A minibinder for a Pseudomonas acyl carrier protein

A serine at the head of a helix, where acyl carrier proteins typically bear their phosphopantetheine arm, marked one end of the site on the target, an acyl carrier protein from Pseudomonas.

Target sequence: MHDIHETVREVVLRHTEAALAFLDLGPIDTQLRFDHLGASSLDIITIVSDAMRELRIKVPVEQLNSLSSIDALIDALSGAVAARASA

Starting binder sequence: PFEYVIRVLELTAEAIDSPDPEGLLSEAHANYWYFLQAIEDPGDEQIRRIREALRALDRAVEAAIFLGIPLSAIRDDILSRIDEVKRLMQ

The two are predicted to dock like this:
């Protein structure tokens, strides 16, 4: 059985790398804040949207207002995937 | 000159306060594709930066629509990216 968190992490990281390719970043430290990585609100919105579409979930944007890091996004989306599986 | 790039930027800016942005954004996307087809030197650093900035803008606008975020809520970020592309074209 695959770990939901690991699955979500892989999806989020792949979309983060794609969205931030414009910045020519090296390996991404998921503990860093999006603003410390140079990500704009546009980059964050793109990452969130792409990850939700791939994971086939939709989290209300109000629940995403406090996300500051890649790890925080992974945790939030993992919770949504787990909740959908329990419903 | 970058005629197609200018059209992408104009249409995207017009879409910010439009009651029906989908047509404007569809036309902007078509002009982005036309820009890609008109590139003579894809290895040029200026062209690469413009291409990637336009792609990022297009995807972010599409994502905002998907999430139900009105474009006016992210106006300043959109306009800032538009200004960045304009600087890259110089």
């Amino acid at each position: 059985m695959h770990d939901i968190h690991e699955t979500v992490r892989e999806v989020v990281l792949r979309h983060t790398e794609a969205a931030l390719a414009f910045l020519d970043l090296g390996p991404i430290d998921t503990q860093l804040r999006f603003d410390h990585l140079g990500a704009s609100s546009l980059d964050i919105i793109t990452i969130v949207s792409d990850a939700m579409r791939e994971l086939r979930i939709k989290v209300p944007v109000e629940q995403l207002n406090s996300l500051s890091s890649i790890d925080a996004l992974i945790d939030a989306l993992s919770g949504a995937v787990a909740a959908r599986a329990s419903a | 000159p970058f005629e197609y790039v200018i059209r992408v930027l104009e249409l995207t800016a017009e879409a910010i306060d439009s009651p029906d942005p989908e047509g404007l954004l569809s036309e902007a996307h078509a002009n982005y594709w036309y820009f890609l087809q008109a590139i003579e030197d894809p290895g040029d650093e200026q062209i690469r930066r413009i291409r990637e900035a336009l792609r990022a803008l297009d995807r972010a606008v599409e994502a905002a629509i998907f999430l139900g975020i009105p474009l006016s809520a992210i106006r300043d970020d959109i306009l800032s990216r538009i200004d960045e592309v304009k600087r890259l074209m110089q």

All structures were computed, and each change in binding reflected a prediction model's assessment of the interface, not a measurement.

The binder's third and fourth helices and their connecting loop covered a largely nonpolar strip that included target Leu42, Ile45 and Met52. Binder Arg59 and Arg81 formed salt bridges with target Asp50 and Asp43, respectively. Every mutation was made in the working design, the best binder up to that point. Residues below are the binder's unless identified as the target's.

1. D77E lengthened a fourth-helix aspartate that hydrogen-bonded to target Ser41 and lay against target Leu42. When introduced into this binder, it impaired predicted binding and was discarded. The complex could not be modelled reliably, although an extra methylene might have pushed the carboxylate too far for this position.

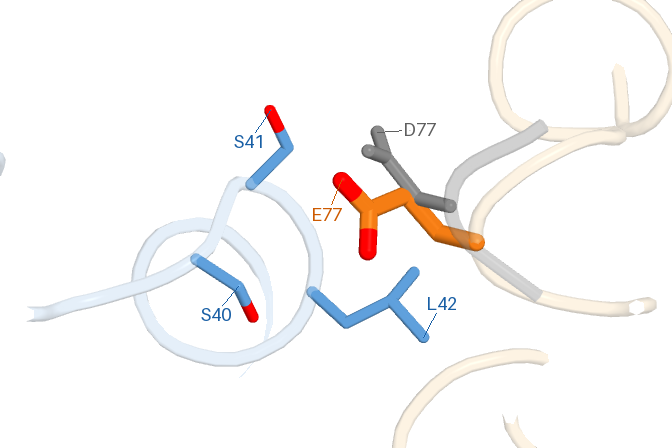
D77E beside target Ser40, Ser41 and Leu42, with the old side chain in gray, the new one in orange and target residues in blue. Each close-up shows one of several predicted models, with close polar atoms joined by dashes; the discussion ignores those that don't recur across predictions.

2. I69F replaced the loop isoleucine that rested on target Ile45 and Val61. Predicted affinity after this mutation was reduced, and Ile69 stayed. No dependable placement emerged; the rigid ring was perhaps too large for the space the isoleucine had occupied.

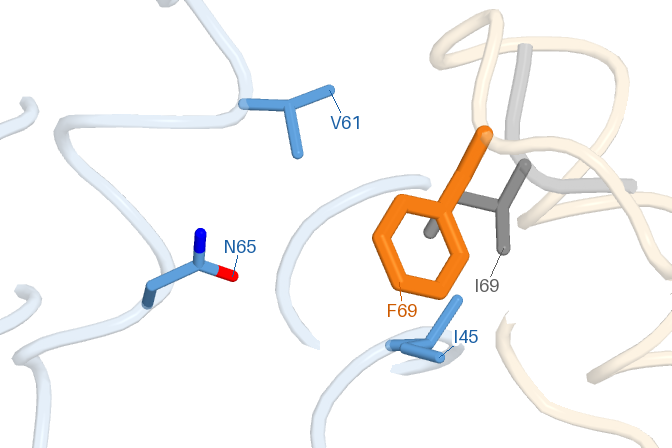
I69F near target Ile45, Val61 and Asn65.

3. R48H and F66Y altered the third helix. Arg48 had no lasting contact, whereas Phe66 covered target Ser49, Met52 and Arg53 and made a backbone hydrogen bond to target Lys58. Assessed in the model, this binder performed like the working design and was not kept. His48 stayed unengaged, and Tyr66 retained all those partners except target Met52, suggesting room for a hydroxyl.

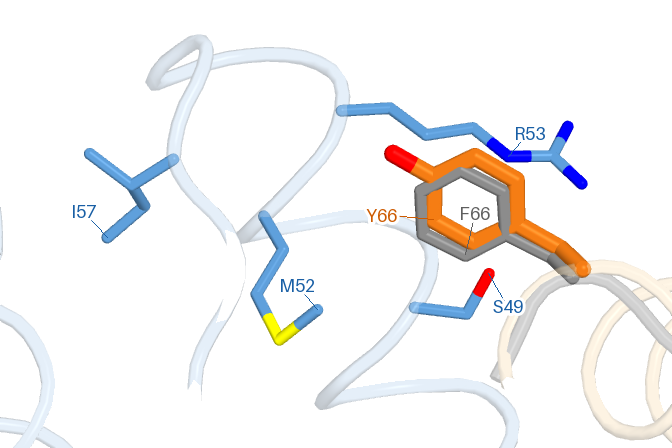
F66Y with target Ser49, Met52, Arg53 and Ile57.

4. R59Y and I69F replaced the arginine paired with target Asp50 and the isoleucine touching target Ile45 and Val61. For predicted binding, the combination was neutral, and it was set aside. The binder sat differently, with Tyr59 grazing target Gly38 and Ser40 and Phe69 lacking a regular partner, so the result said little about either ring in the original arrangement.

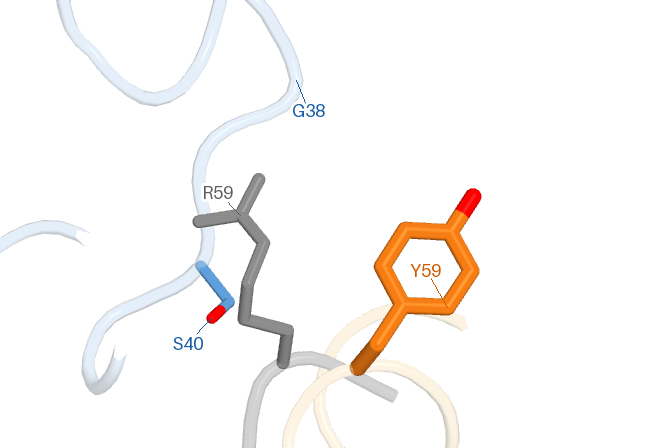
R59Y near target Gly38 and Ser40, with the old binder superimposed on the new pose.

5. E52R and E84T removed glutamates from the third and fourth helices, neither in sustained contact with the target. Given these mutations, the model expected unaltered binding, and neither was retained. Arg52 only brushed target Ala21, Phe22 and Asp24, and Thr84 stayed clear. Ala56 and Arg81 reached target Phe22, gains possibly offset by lost contacts with target Val48 and Lys58.

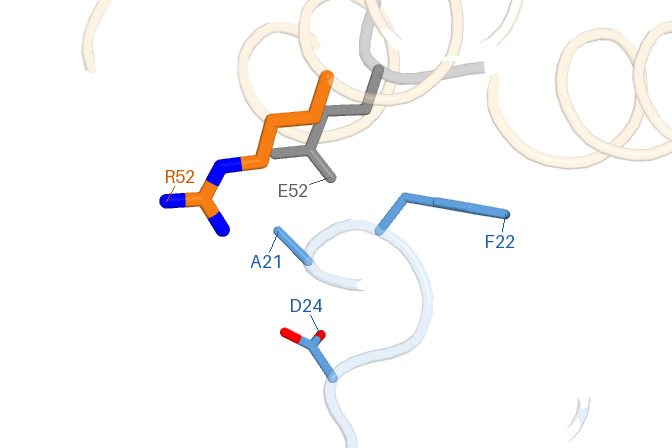
E52R beside target Ala21, Phe22 and Asp24.

6. A53L enlarged an unengaged third-helix alanine, and F66Y added a hydroxyl to the ring over target Ser49, Met52 and Arg53. Introduced together, they improved predicted binding and entered the working design. Leu53 met target Phe22, Ile74 reached target Ile45 and Arg81 hydrogen-bonded to target Ser40, while Tyr66 kept only target Arg53. Covering an aromatic ring with leucine plausibly helped, but neither mutation was tested alone.

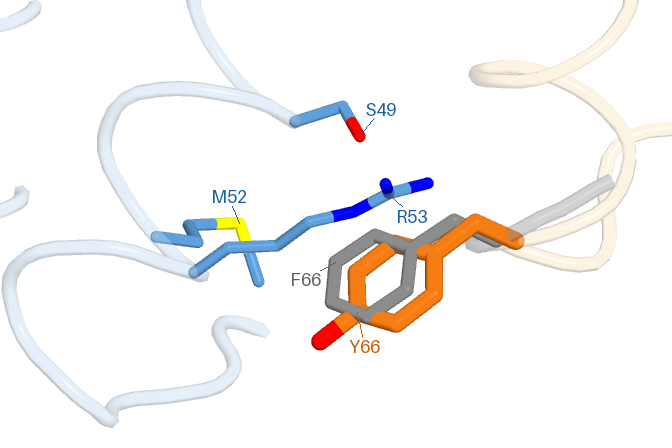
F66Y with target Ser49, Met52 and Arg53.

7. L67V shortened a leucine near the end of the third helix that lay against target Ser49 and Met52. Computed affinity after the mutation was reduced, so Leu67 remained. Val67 held only target Ser49, apparently lacking the reach to meet the methionine; valine's lower helix propensity may also have contributed.

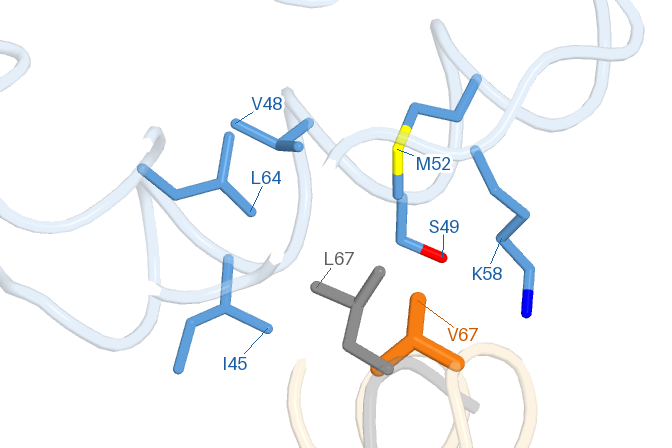
L67V among target Ile45, Val48, Ser49 and Met52.

8. R59Y and L67F placed aromatic rings at the salt bridge to target Asp50 and the contact with target Ser49 and Met52. On computational assessment, the binder fell far below the working design and was dropped. It could not be positioned with confidence. Lost charge pairing, crowding at position 67 or both could have been responsible.

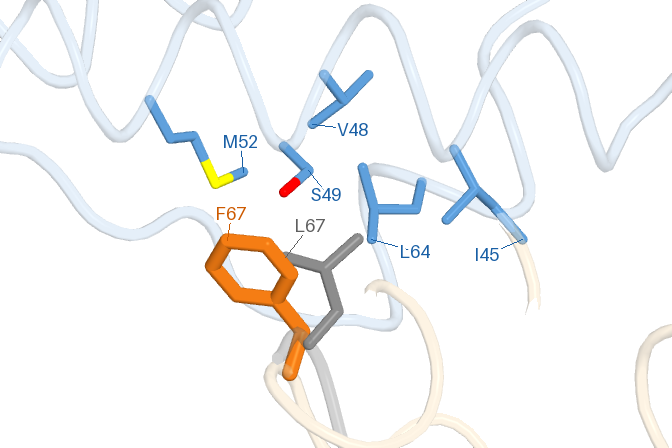
L67F among target Ile45, Val48, Ser49 and Met52.

9. A64Y enlarged a third-helix alanine that skimmed target Ile45, while L67A cut back the leucine on target Ser49 and Met52. For predicted binding, the pair was severely detrimental and was rejected. No trustworthy complex resulted. The tyrosine may have obstructed the approach, and the alanine may have left a gap.

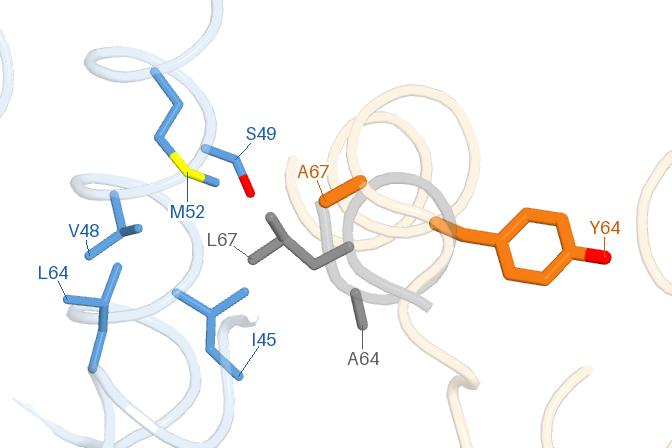
L67A and A64Y near target Ile45, Val48, Ser49 and Met52.

10. A63G removed a third-helix methyl group that rested on target Ile45. Given this mutation, the model expected no change in binding, and the working design stood. Gly63 lightly touched target Ile45, Ser49 and Arg53. Its neighbours seemed to compensate: Ala60 gained a backbone hydrogen bond to target Thr46, Tyr66 met target Ser49, and Leu67 met target Val48.

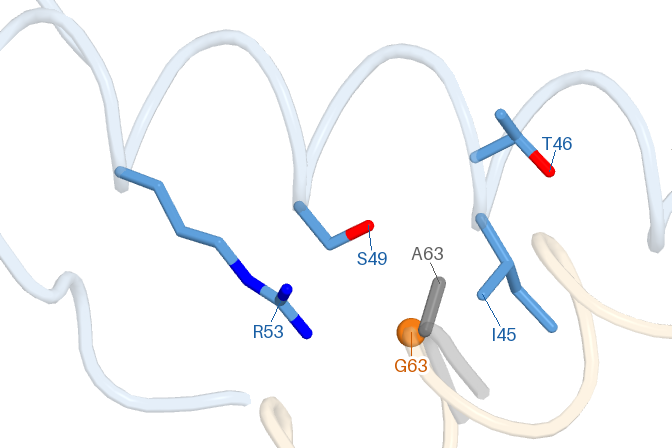
A63G opposite target Ile45, Thr46, Ser49 and Arg53.

11. A60G removed the methyl group one helical turn earlier, which bore on target Leu42. When introduced into this binder, it improved predicted binding and was carried forward. Gly60 made a backbone hydrogen bond to target Thr46, Ala56 and Arg81 settled against target Phe22, and Asp77 met target Ser40, although Ile74 and Asp77 left target Leu42. Glycine probably allowed a closer approach, outweighing its usual cost in a helix.

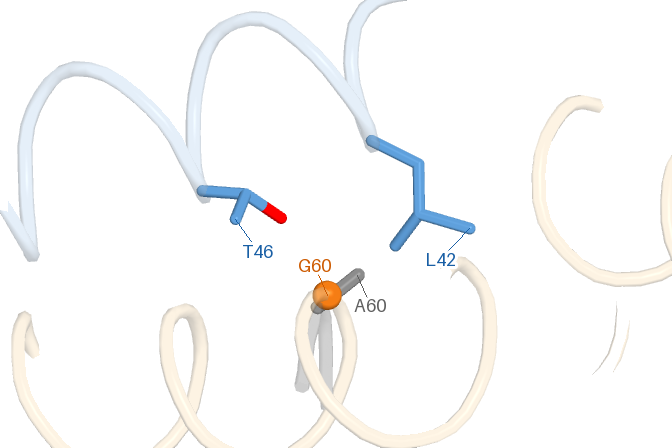
A60G with target Leu42 and Thr46.

12. R49H replaced a third-helix arginine hydrogen-bonded to the backbone of target Phe22. Predicted affinity afterwards was unchanged, and Arg49 was kept. His49 made only glancing contact with target Asp24. The lost bond evidently mattered little, as is common at an interface rim, where water competes for polar groups.

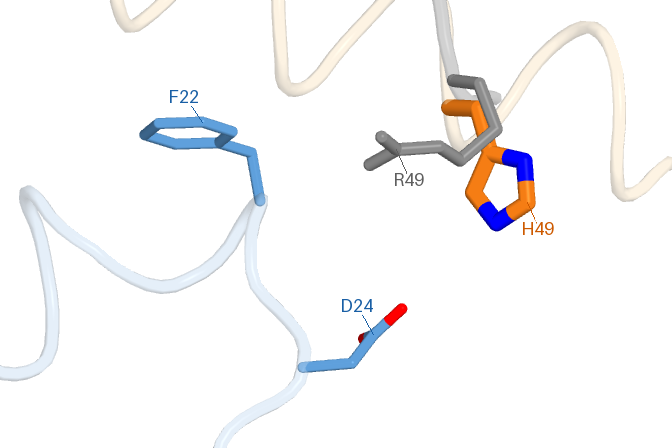
R49H near target Phe22 and Asp24.

13. I69V trimmed the loop residue on target Ile45 and Val61, and D77S shortened the aspartate that touched target Ser40 and hydrogen-bonded to target Ser41. As modelled, this binder matched the working design and did not replace it. Val69 kept target Val61, while Ser77 merely skirted target Ser40, Ser41 and Leu42. Both positions appeared to tolerate shrinkage better than enlargement.

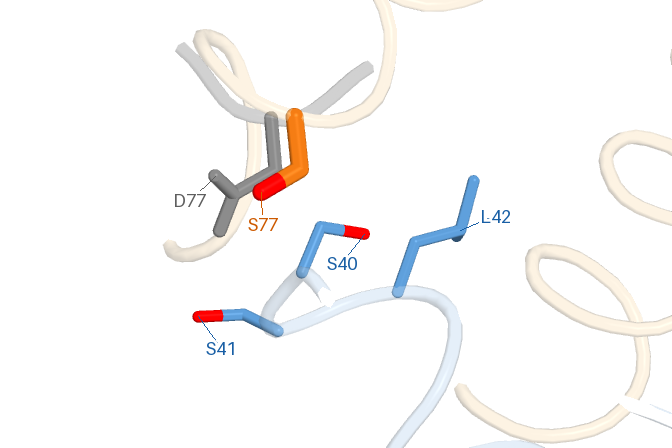
D77S beside target Ser40, Ser41 and Leu42.

14. V61I enlarged a third-helix valine that grazed target Leu42. R81Q replaced the fourth-helix arginine that lay on target Phe22 and Leu42, hydrogen-bonded to target Ser40 and paired with target Asp43. For predicted binding, the combination was strongly detrimental and was discarded. Ile61 had no consistent partner, Gln81 kept only target Leu42, and Arg49, Leu53 and Ala56 all lost target Phe22. Losing the arginine's charge and reach was a likely cause, though V61I could not be excluded.

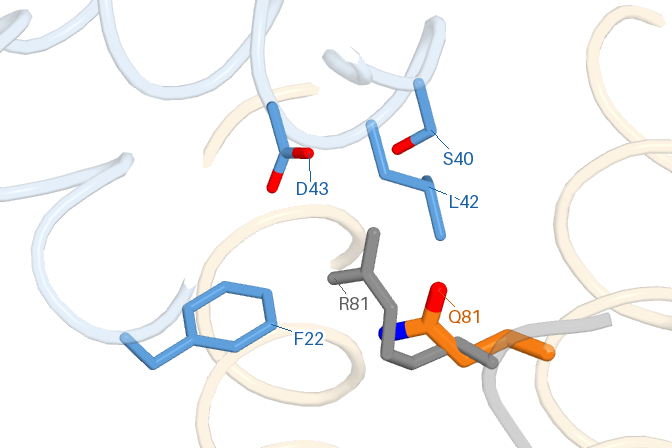
R81Q with target Phe22, Ser40, Leu42 and Asp43.

15. A63T put a branched side chain in place of the alanine on target Ile45. Given this mutation, the model expected greatly diminished binding, and it was not adopted. Thr63 still touched target Ile45, but Gly60 lost its hydrogen bond to target Thr46, and both Glu62 and Tyr66 lost target Arg53. The added bulk probably wedged the helices apart.

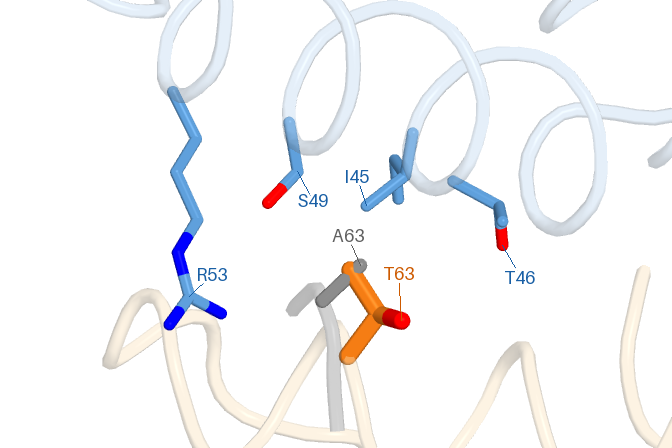
A63T opposite target Ile45, Thr46, Ser49 and Arg53.

16. E52W replaced a glutamate that now lay on target Phe22, close to the like charge of target Asp24, and A63H replaced the alanine on target Ile45. Introduced together, they sharply impaired predicted binding and were dropped. Trp52 touched target Phe22 and Leu23, while His63 met target Thr46 and hydrogen-bonded to target Ser49. However, Leu53 and Ala56 came away from target Phe22, suggesting that the larger residues gained contacts at the expense of the existing fit.

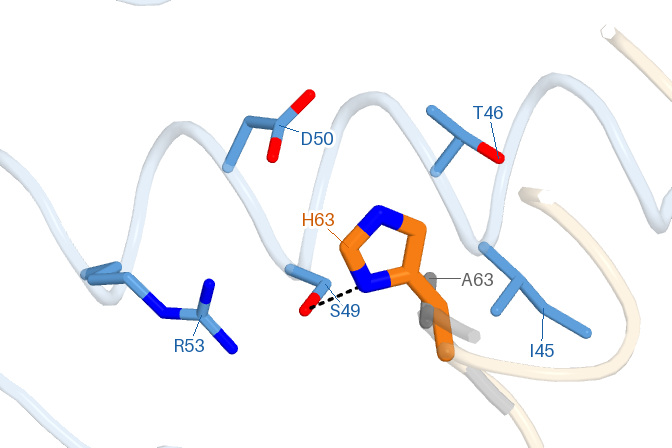
A63H near target Ile45, Thr46, Ser49, Asp50 and Arg53.

17. E62D shortened the third-helix glutamate salt-bridged to target Arg53, and D77K reversed the charge beside target Ser40 and Ser41. Modelled affinity after these mutations was reduced, and neither was kept. The binder shifted, with Asp62 hydrogen-bonding to the backbone of target Ser41 and Lys77 disengaged. Either the shorter acid or the long lysine could have disfavored the earlier arrangement.

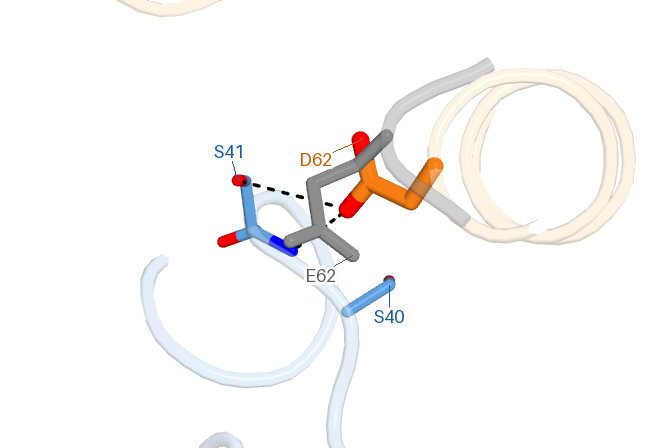
E62D near target Ser40 and Ser41, with the old binder superimposed on the new pose.

18. E52D shortened the glutamate on target Phe22 and near target Asp24, while A63G removed the methyl on target Ile45. Assessed in the model, this binder outperformed the working design and replaced it. Asp52 kept target Phe22 without lying close to target Asp24. Gly63 brushed target Ile45, Ser49 and Arg53, Arg59 reached target Thr46, and Tyr66 regained target Ser49, though Arg49 lost its hydrogen bond. Eased repulsion and a closer approach may both have helped. A63G alone had been neutral, but before Gly60 was present, so the contributions remained unresolved.

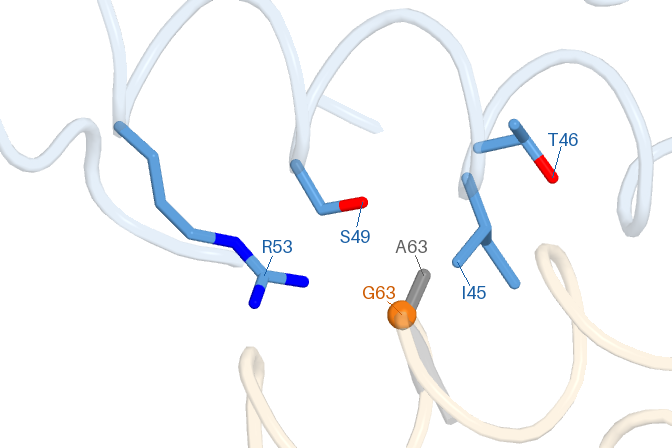
A63G opposite target Ile45, Thr46, Ser49 and Arg53.

This last design was the best overall, carrying E52D, A53L, A60G, A63G and F66Y. Its interface was modelled with confidence, and its predicted binding was far better than that of the starting binder.

Final binder sequence: PFEYVIRVLELTAEAIDSPDPEGLLSEAHANYWYFLQAIEDPGDEQIRRIRDLLRALDRGVEGAIYLGIPLSAIRDDILSRIDEVKRLMQ

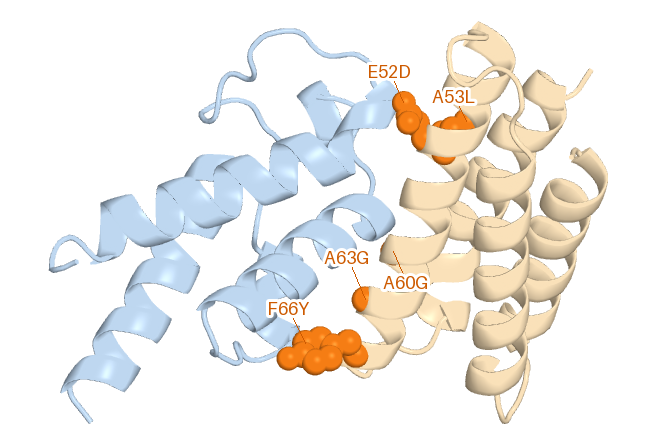
The final complex, with the target in pale blue, the binder in pale orange and the side chains that differ from the start as orange spheres.

The predictions favored a third helix that lay close against the target, with very small residues at its centre. Glycine suited position 60, beside target Thr46, and glycine or alanine suited position 63. Larger side chains surrounded this flat patch: Leu53, with Asp52 and Ala56, covered target Phe22, leucine at 67 reached target Met52, and an aromatic ring at 66 lay on target Ser49 and Arg53. Aliphatic residues at 69 and 74 together covered target Ile45 and Val61.

The favored design also matched the target's charges, pairing Arg81 with target Asp43, Arg59 with target Asp50, Arg48 with target Asp24 and Glu62 with target Arg53, although none of these pairs was tested alone. The predictions argued against bulk at 63, a shorter side chain at 67, a longer one at 77 and phenylalanine at 69 on its own. Less directly, they cautioned against giving up Arg81 or disturbing the cluster around target Phe22.